User: The target is large ribosomal subunit protein uL18 from Corynebacterium kroppenstedtii: MSNDNKRLPIGKDIATRRRVARKARHFRIRKNLRGTAEIPRLVVHRTSRHMHVQVIDDTIGHTLAAASSIEPEVRAMEGDKKARGAKVGELIAERAKAKGIETVKFDRGGYKYHGRVAALADAAREGGLKF

The starting design is an antibody Fv: VH: EVQLVQSGAEVKKPGASVKVSCKASGYTFTAHLMHWVRQAPGQGLEWIGYINPKNGGTTYRRKFQGRVTMTADTSTSTVYMELSSLRSEDTAVYYCARKSLSYYGFYYWGQGTLVTVSS VL: DVQVTQSPSSLSASVGDRVTITCRSSQSLYLKFGINLLSWYLHKPGKAPQLLIYEASRRASGVPDRFSGSGSGTDFTLTISSLQPEDFATYYCQQSLGIPFTFGQGTKVEIK

The predicted pose of the binder on its target:
């Protein structure tokens, strides 16, 4: 029996729909969240295997601090994706504090606030970031 | 204050083993990897491997695989590196080192342990 | 394995001189978000190495501002703007993008 070999691009497959929907959600979030040097934006990027975060001063378009689960130290730590998300949250809190940043505006990147995103956010708060 | 305090110098004959200790204080011992780095006389720095003290997981540089064993004792906050089948080229100062969460480099170092392998 | 190679292997300089040391990587050390995983260390006999620069260009805590790092991808530079008596030492670059973590062969800075 033949399968779905005739699938059409853009707008018809589940992966494309999810990508477009996330982009739209992130666009709406960004309109309301502008980072500054004193209260920069902490933005989450999630892939199927990894988590990435930036702390951004939107007024000059600069990344002030960043962390990622692809870092060798994070890859070496055991645990599931939520544990690695928590480690990334701990790292970004330490790195932001080293730059004198205490308060951020949390941007969940168009992802829902649970699972790996929540683990990251909780760890960042436990590390002393305010948001 | 983070401190890494190593055991004293050792003199060994070829074929023997050596076990160097690194006692950690001033931080949550199980939250960070512990790395080992050595420097032979007249040579540069050489990374040996690391241990995750939380679960005992290790990764060794290929040239040391089969000769090095790293262990951790959480009750004393101490990491051990044992190197077996010693050769004269294993004569070196051995350092334990830890990365800072804020930095990607080795910010914290033990004072070093000289291991001399001579016949 | 990622190899990093320093140049020169040694140099002679006087107090007050500007010193430049280069480090070349066999692979890009770019991680993400403008971050390059290249560090610089100072090492004196009988002492532990001291981290000077991380992320190619950021000074570690307590490091004087005469030390600066630059570069990205495969080519990196450590600069000492005005050499001081305590700066005569061996300097190492180190990549931490891939296991095994590797150091350059070192650059010895000697008093002229």
């Amino acid at each position: 029996m033949s399968n779905d070999n005739k699938r059409l691009p853009i707008g018809k497959d589940i992966a494309t729909r999810r990508r477009v929907a996330r982009k739209a959600r992130h666009f709406r979030i960004r309109k309301n969240l502008r980072g500054t040097a004193e209260i920069p934006r902490l933005v989450v990027h999630r892939t199927s295997r990894h988590m990435h975060v930036q702390v951004i001063d939107d007024t000059i378009g600069h990344t002030l601090a960043a962390a990622s689960s692809i870092e060798p130290e994070v890859r070496a730590m055991e645990g599931d994706k939520k544990a690695r998300g928590a480690k990334v949250g701990e790292l970004i809190a330490e790195r932001a504090k080293a730059k004198g940043i205490e308060t951020v505006k949390f941007d969940r990147g168009g992802y829902k606030y649970h699972g790996r995103v929540a683990a990251l956010a909780d760890a960042a708060r436990e590390g002393g970031l305010k948001f | 204050e983070v401190q890494l305090v190593q055991s004293g110098a050792e003199v060994k004959k070829p074929g023997a083993s050596v076990k160097v200790s690194c006692k950690a204080s001033g931080y949550t011992f199980t939250a960070h990897l512990m790395h080992w780095v050595r420097q032979a006389p007249g040579q540069g720095l050489e990374w040996i491997g690391y241990i995750n003290p939380k679960n005992g997981g290790t990764t060794y540089r290929r040239k040391f695989q089969g000769r090095v064993t790293m262990t951790a004792d959480t009750s004393t906050s101490t990491v051990y590196m044992e190197l077996s089948s010693l050769r004269s080229e294993d004569t070196a100062v051995y350092y334990c080192a830890r990365k800072s969460l804020s930095y990607y480099g080795f910010y914290y170092w033990g004072q070093g342990t000289l291991v001399t392998v001579s016949s | 394995d990622v190899q990093v190679t320093q140049s020169p292997s040694s140099l002679s300089a006087s107090v007050g001189d500007r010193v430049t040391i280069t480090c070349r990587s066999s692979q890009s050390l770019y991680l993400k978000f403008g971050i390059n995983l290249l560090s610089w260390y100072l090492h004196k006999p009988g002492k532990a190495p001291q981290l000077l620069i991380y992320e190619a260009s950021r000074r570690a805590s307590g490091v004087p501002d005469r030390f600066s790092g630059s570069g990205s991808g495969t080519d990196f530079t450590l600069t000492i703007s005005s050499l001081q008596p305590e700066d005569f030492a061996t300097y190492y670059c180190q990549q931490s993008l891939g296991i095994p973590f590797t150091f350059g062969q070192g650059t010895k800075v000697e008093i002229k």

How does it sit on the target?

Expert: All structures and binding changes here are computed, not measured. HC and LC mark the antibody's heavy and light chains, each numbered sequentially.

The HC loops cover the target's helical surface around E73, A76 and E90 to R95, with a salt bridge from HC K99 to target E73. The first LC loop lies across the target's strands, where LC F33 meets H45, H52, Q54 and A66.

User: How would you classify H to Y at HC position 32 with K to F at LC position 32?

Expert: As affinity-reducing, in the prediction. HC H32 has no steady target contact, while LC K32 rests against target H52. The mutant cannot be placed reliably, so neither new ring can be singled out. The start stays the best design so far.

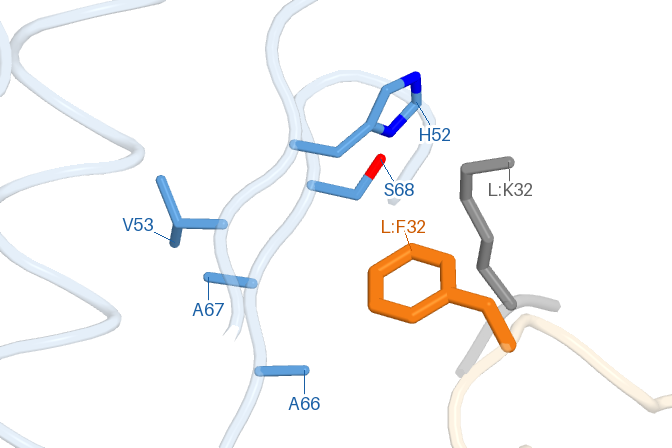
K to F at LC position 32, overlaid on the earlier pose near target H52 and S68, with the old side chain gray, the new orange and the target blue. Dashes in these pictures mark polar contacts in a single prediction; the discussion ignores those that don't recur across predictions.

User: Do K to G at HC position 99, S to A at HC position 102 and F to L at HC position 106 leave binding unchanged?

Expert: No, predicted binding goes down. Glycine cannot keep the lysine's packing or salt bridge with target E73, a plausible cost, though the new pose is uncertain. HC S102 only grazes the target beforehand, and HC F106 makes no lasting contact.

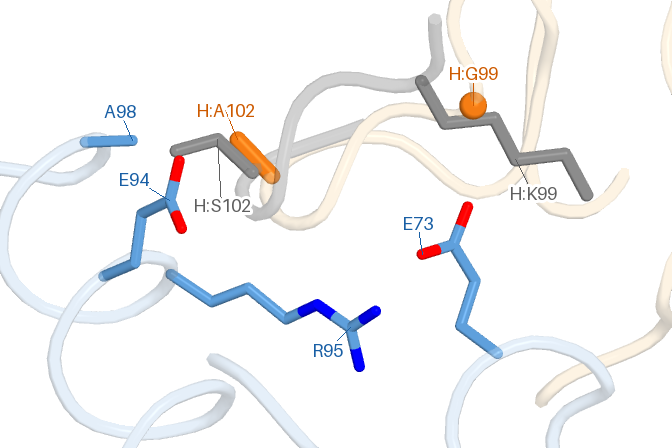
S to A at HC position 102 and K to G at HC position 99, with target E73, E94, R95 and A98.

User: Do N to H at HC position 55, F to T at LC position 33 and F to S at LC position 101 make the binder less effective?

Expert: Yes, it is predicted to be far less effective. HC N55 hydrogen-bonds to target E78, LC F33 covers the strands, and LC F101 leans on target P72. Replacing two rings with small polar groups probably sacrifices packing, but there is no dependable pose to confirm it.

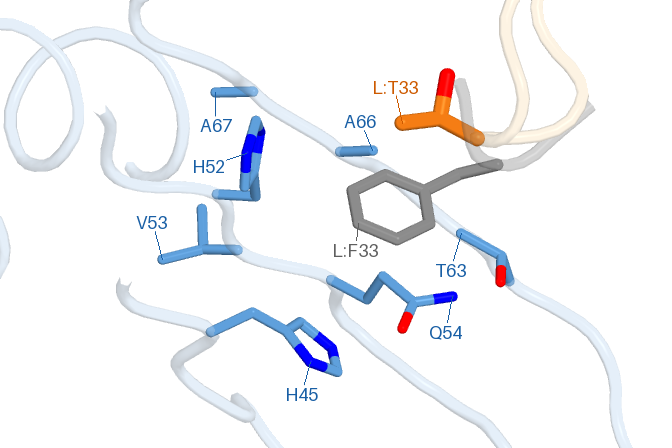
F to T at LC position 33, overlaid on the earlier pose beside target H45, H52, Q54 and A66.

User: Will I to W at LC position 35 let the binder engage more strongly?

Expert: No, about as strongly in the model. Isoleucine touches target A66, and the larger tryptophan also reaches A67 and E71. However, LC R58 loses contact with target K99, which may offset the gain. The mutation is not kept.

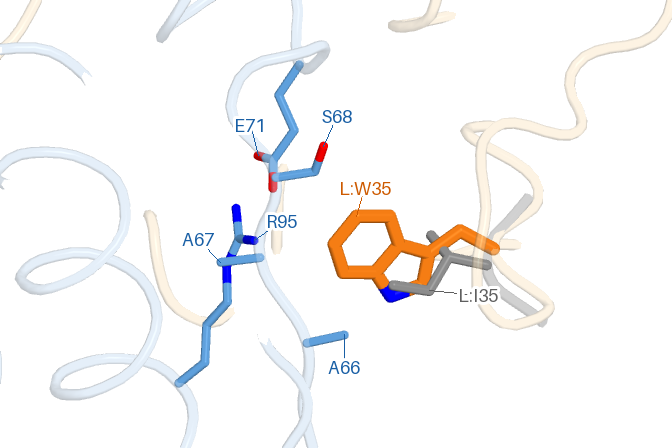
I to W at LC position 35, with target A66, A67 and E71.

User: Would you expect A to S at HC position 31 with F to L at HC position 106 to destabilise the complex?

Expert: Yes, it is likely destabilised. HC A31 only brushes target M77 and K87, HC F106 has no steady contact, and the mutant's placement is unsure. The contacts do not explain this loss.

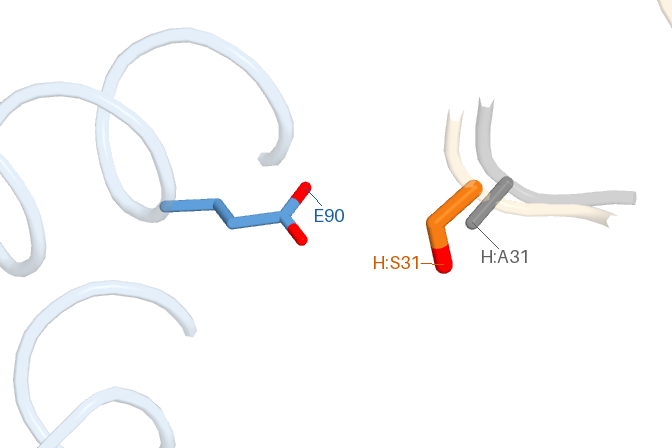
A to S at HC position 31, with target E90.

User: With I to M at LC position 35, does the binder become less sticky?

Expert: No, it is predicted to become far stickier, making this the best design so far. Both residues sit against target A66, so no new partner accounts for the gain. Flexible, unbranched methionine may fit that strand surface better than branched isoleucine or bulky tryptophan.

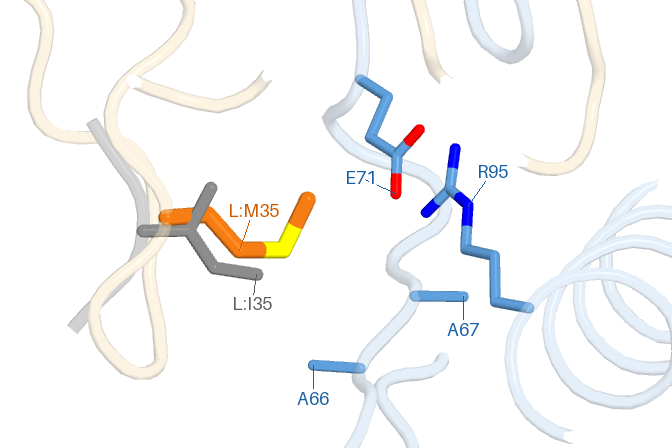
I to M at LC position 35, with target A66, A67 and E71.

User: Is N to R at HC position 55 affinity-enhancing, affinity-reducing or neutral?

Expert: Affinity-reducing, as computed. Asparagine's hydrogen bond to target E78 gives way to packing and a salt bridge. Immobilising a long arginine and stripping water from both charges may cost more than the pairing returns.

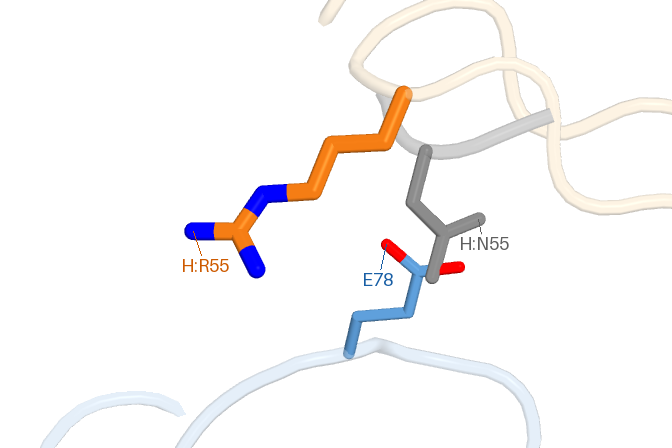
N to R at HC position 55, with target E78.

User: Is binding unchanged by N to M at HC position 52, Y to D at HC position 104 and F to M at LC position 33?

Expert: No, modelled binding falls sharply. Beforehand, HC N52 skims target A76 to E78, LC F33 covers the strands, and HC Y104 lies against target E71 and E73, hydrogen-bonding to the latter's backbone. No trustworthy pose emerges, but aspartate could repel those glutamates, and two aromatic surfaces disappear.

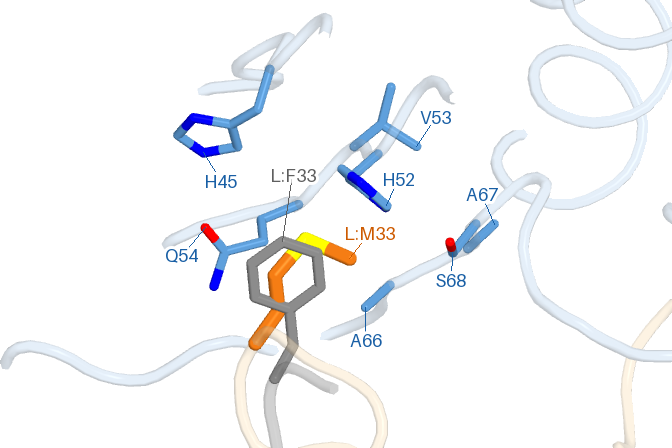
F to M at LC position 33, with target H45, H52, Q54 and A66.

User: Do K to L at HC position 99, S to A at HC position 102 and S to L at LC position 96 render the binder less effective?

Expert: No, it is expected to be more effective, and becomes the best design so far. HC L99 still presses against target E73 without the salt bridge, suggesting that this charge pair is dispensable. HC position 102 stays in slight contact with target E94 and R95, as does LC position 96 with target P72. The credit belongs to the set.

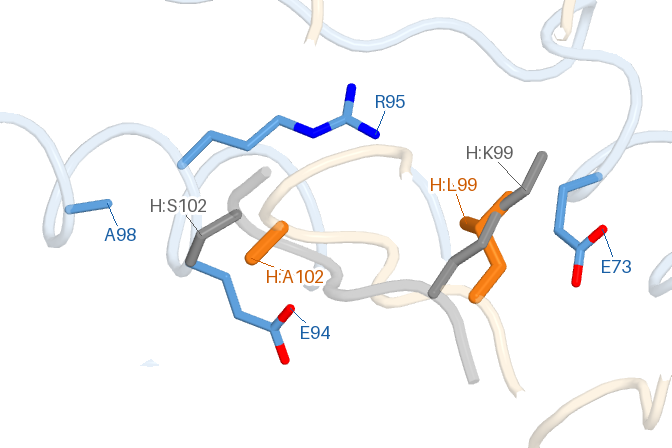
S to A at HC position 102 and K to L at HC position 99, with target E73, E94 and R95.

User: Will L to A at HC position 99 make it engage more strongly?

Expert: No, less strongly, by prediction. Alanine hardly reaches target E73, and HC Y104 loses its packing and backbone hydrogen bond there, although HC L33 gains contact with target A76. Leucine's bulk probably supports this patch.

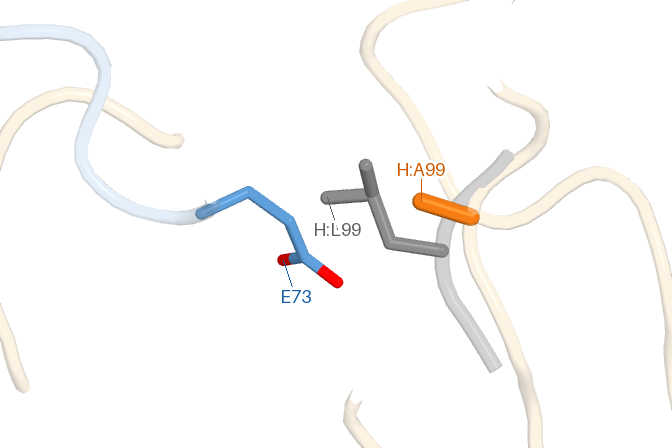
L to A at HC position 99, with target E73.

User: Would A to E at HC position 31, H to T at HC position 35 and R to E at LC position 58 destabilise the complex?

Expert: Yes, the predicted complex is less stable. LC E58 replaces a like-charge encounter with a salt bridge to target K99, and HC A102 settles against target E94. But threonine loses the hydrogen bond from HC H35 to target E73, which may outweigh both. HC position 31 remains peripheral.

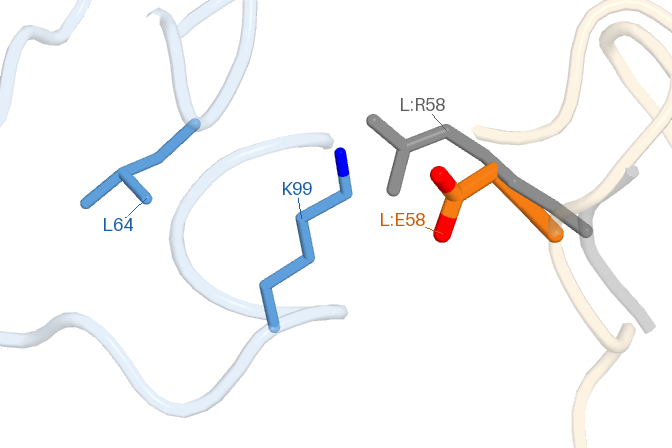
R to E at LC position 58, with target L64 and K99.

User: Does K to Y at HC position 54 make the binder less sticky?

Expert: No, it is modelled as about equally sticky, and lysine stays. Tyrosine gives up a salt bridge to target E78 and finds no steady partner, while HC L33 picks up target A76. That bridge seems to be minor or compensated for.

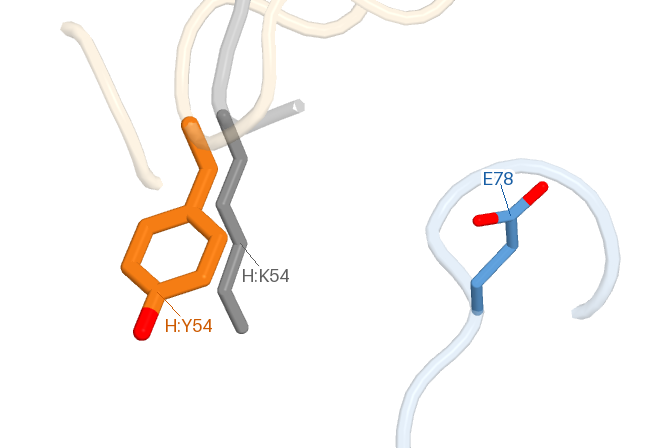
K to Y at HC position 54, with target E78.

User: How do you classify L to H at HC position 33, Y to K at HC position 50 and K to E at LC position 32?

Expert: As strongly affinity-reducing in the model. HC L33 normally contacts target E73 and M77, HC Y50 meets target A76, and LC K32 meets target H52 and I70. More polar HC residues may spoil the packing on the helix, but with three mutations and an unreliable pose, the cause stays open.

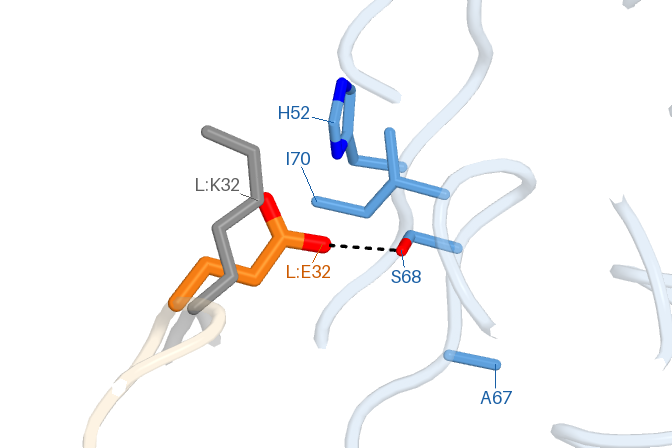
K to E at LC position 32, with target H52 and I70.

User: Does L to K at HC position 99 with L to F at LC position 31 leave binding as it is?

Expert: No, computed binding drops. Lysine restores the salt bridge to target E73, and LC F31 adds target S68 to its contacts with I70 and E71. HC L33 also gains target A76. Yet HC Y104 loses its hold on E73, as it does with HC A99, which may matter more.

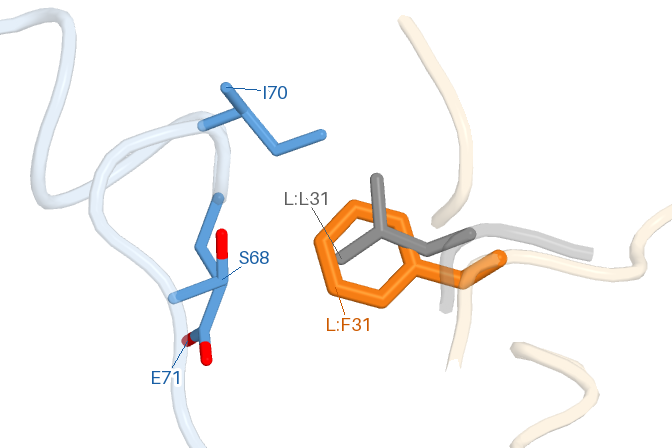
L to F at LC position 31, with target S68, I70 and E71.

User: Is the binder less effective with L to H at HC position 99 and R to Y at LC position 58?

Expert: No, the prediction makes it more effective, and it becomes the best design so far. Histidine keeps the packing against target E73 and adds a hydrogen bond. Tyrosine lies along target K99 as arginine does, but without a competing positive charge. HC L33 and HC A102 also gain contact with target A76 and E94, respectively. Either mutation could be responsible.

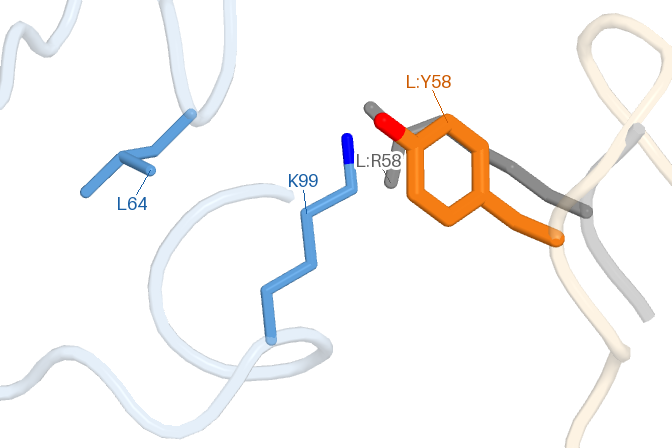
R to Y at LC position 58, with target L64 and K99.

User: Will L to I at LC position 97 strengthen engagement?

Expert: No, expected binding is about the same, so leucine stays. Both isomers only graze target P72, so their branching probably matters little.

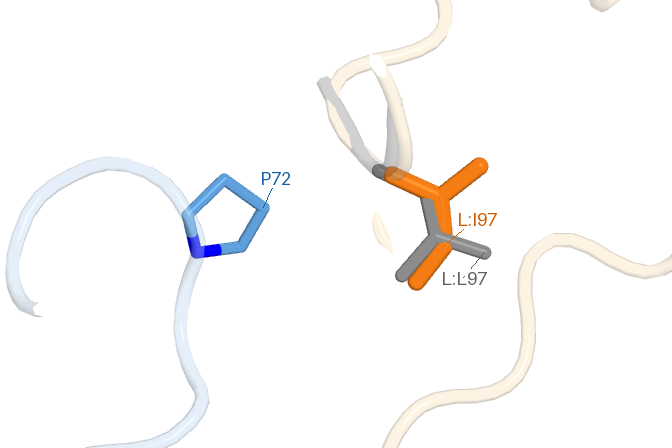
L to I at LC position 97, with target P72.

User: Which design is best overall?

Expert: The one carrying HC H99 and A102 with LC M35, Y58 and L96. It is predicted to bind far better than the start, with a confidently modelled interface: VH: EVQLVQSGAEVKKPGASVKVSCKASGYTFTAHLMHWVRQAPGQGLEWIGYINPKNGGTTYRRKFQGRVTMTADTSTSTVYMELSSLRSEDTAVYYCARHSLAYYGFYYWGQGTLVTVSS VL: DVQVTQSPSSLSASVGDRVTITCRSSQSLYLKFGMNLLSWYLHKPGKAPQLLIYEASYRASGVPDRFSGSGSGTDFTLTISSLQPEDFATYYCQQLLGIPFTFGQGTKVEIK

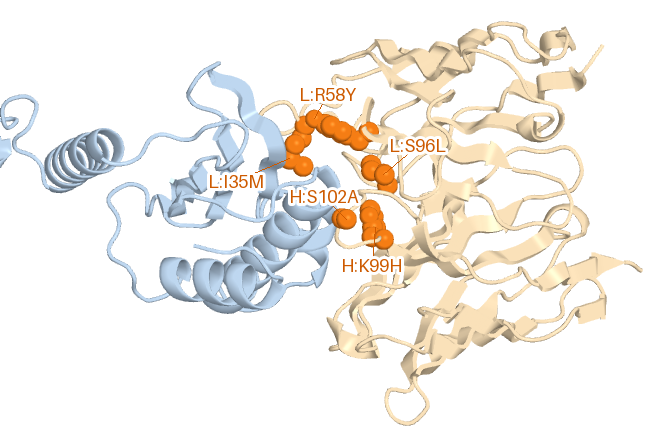
The final complex, with the target pale blue, the binder pale orange and side chains that differ from the start as orange spheres.

User: What does this target want from a binder?

Expert: The predictions most clearly favor flexible methionine at LC position 35, against target A66. Around target E73 they favor a sizeable residue such as histidine or leucine at HC position 99, with hydrogen bonds from HC H35 and Y104. Beside target E78, they prefer asparagine to arginine at HC position 55.

Less certainly, because the evidence comes from combined mutations, they favor aromatic LC F33 on the strands, LC F101 on target P72, uncharged LC Y58 beside target K99, and HC L33 and Y50 on the helix.

They argue against shrinking HC position 99, trading interface rings for small or charged groups, and counting on salt bridges, since every design here that adds one is predicted to bind worse.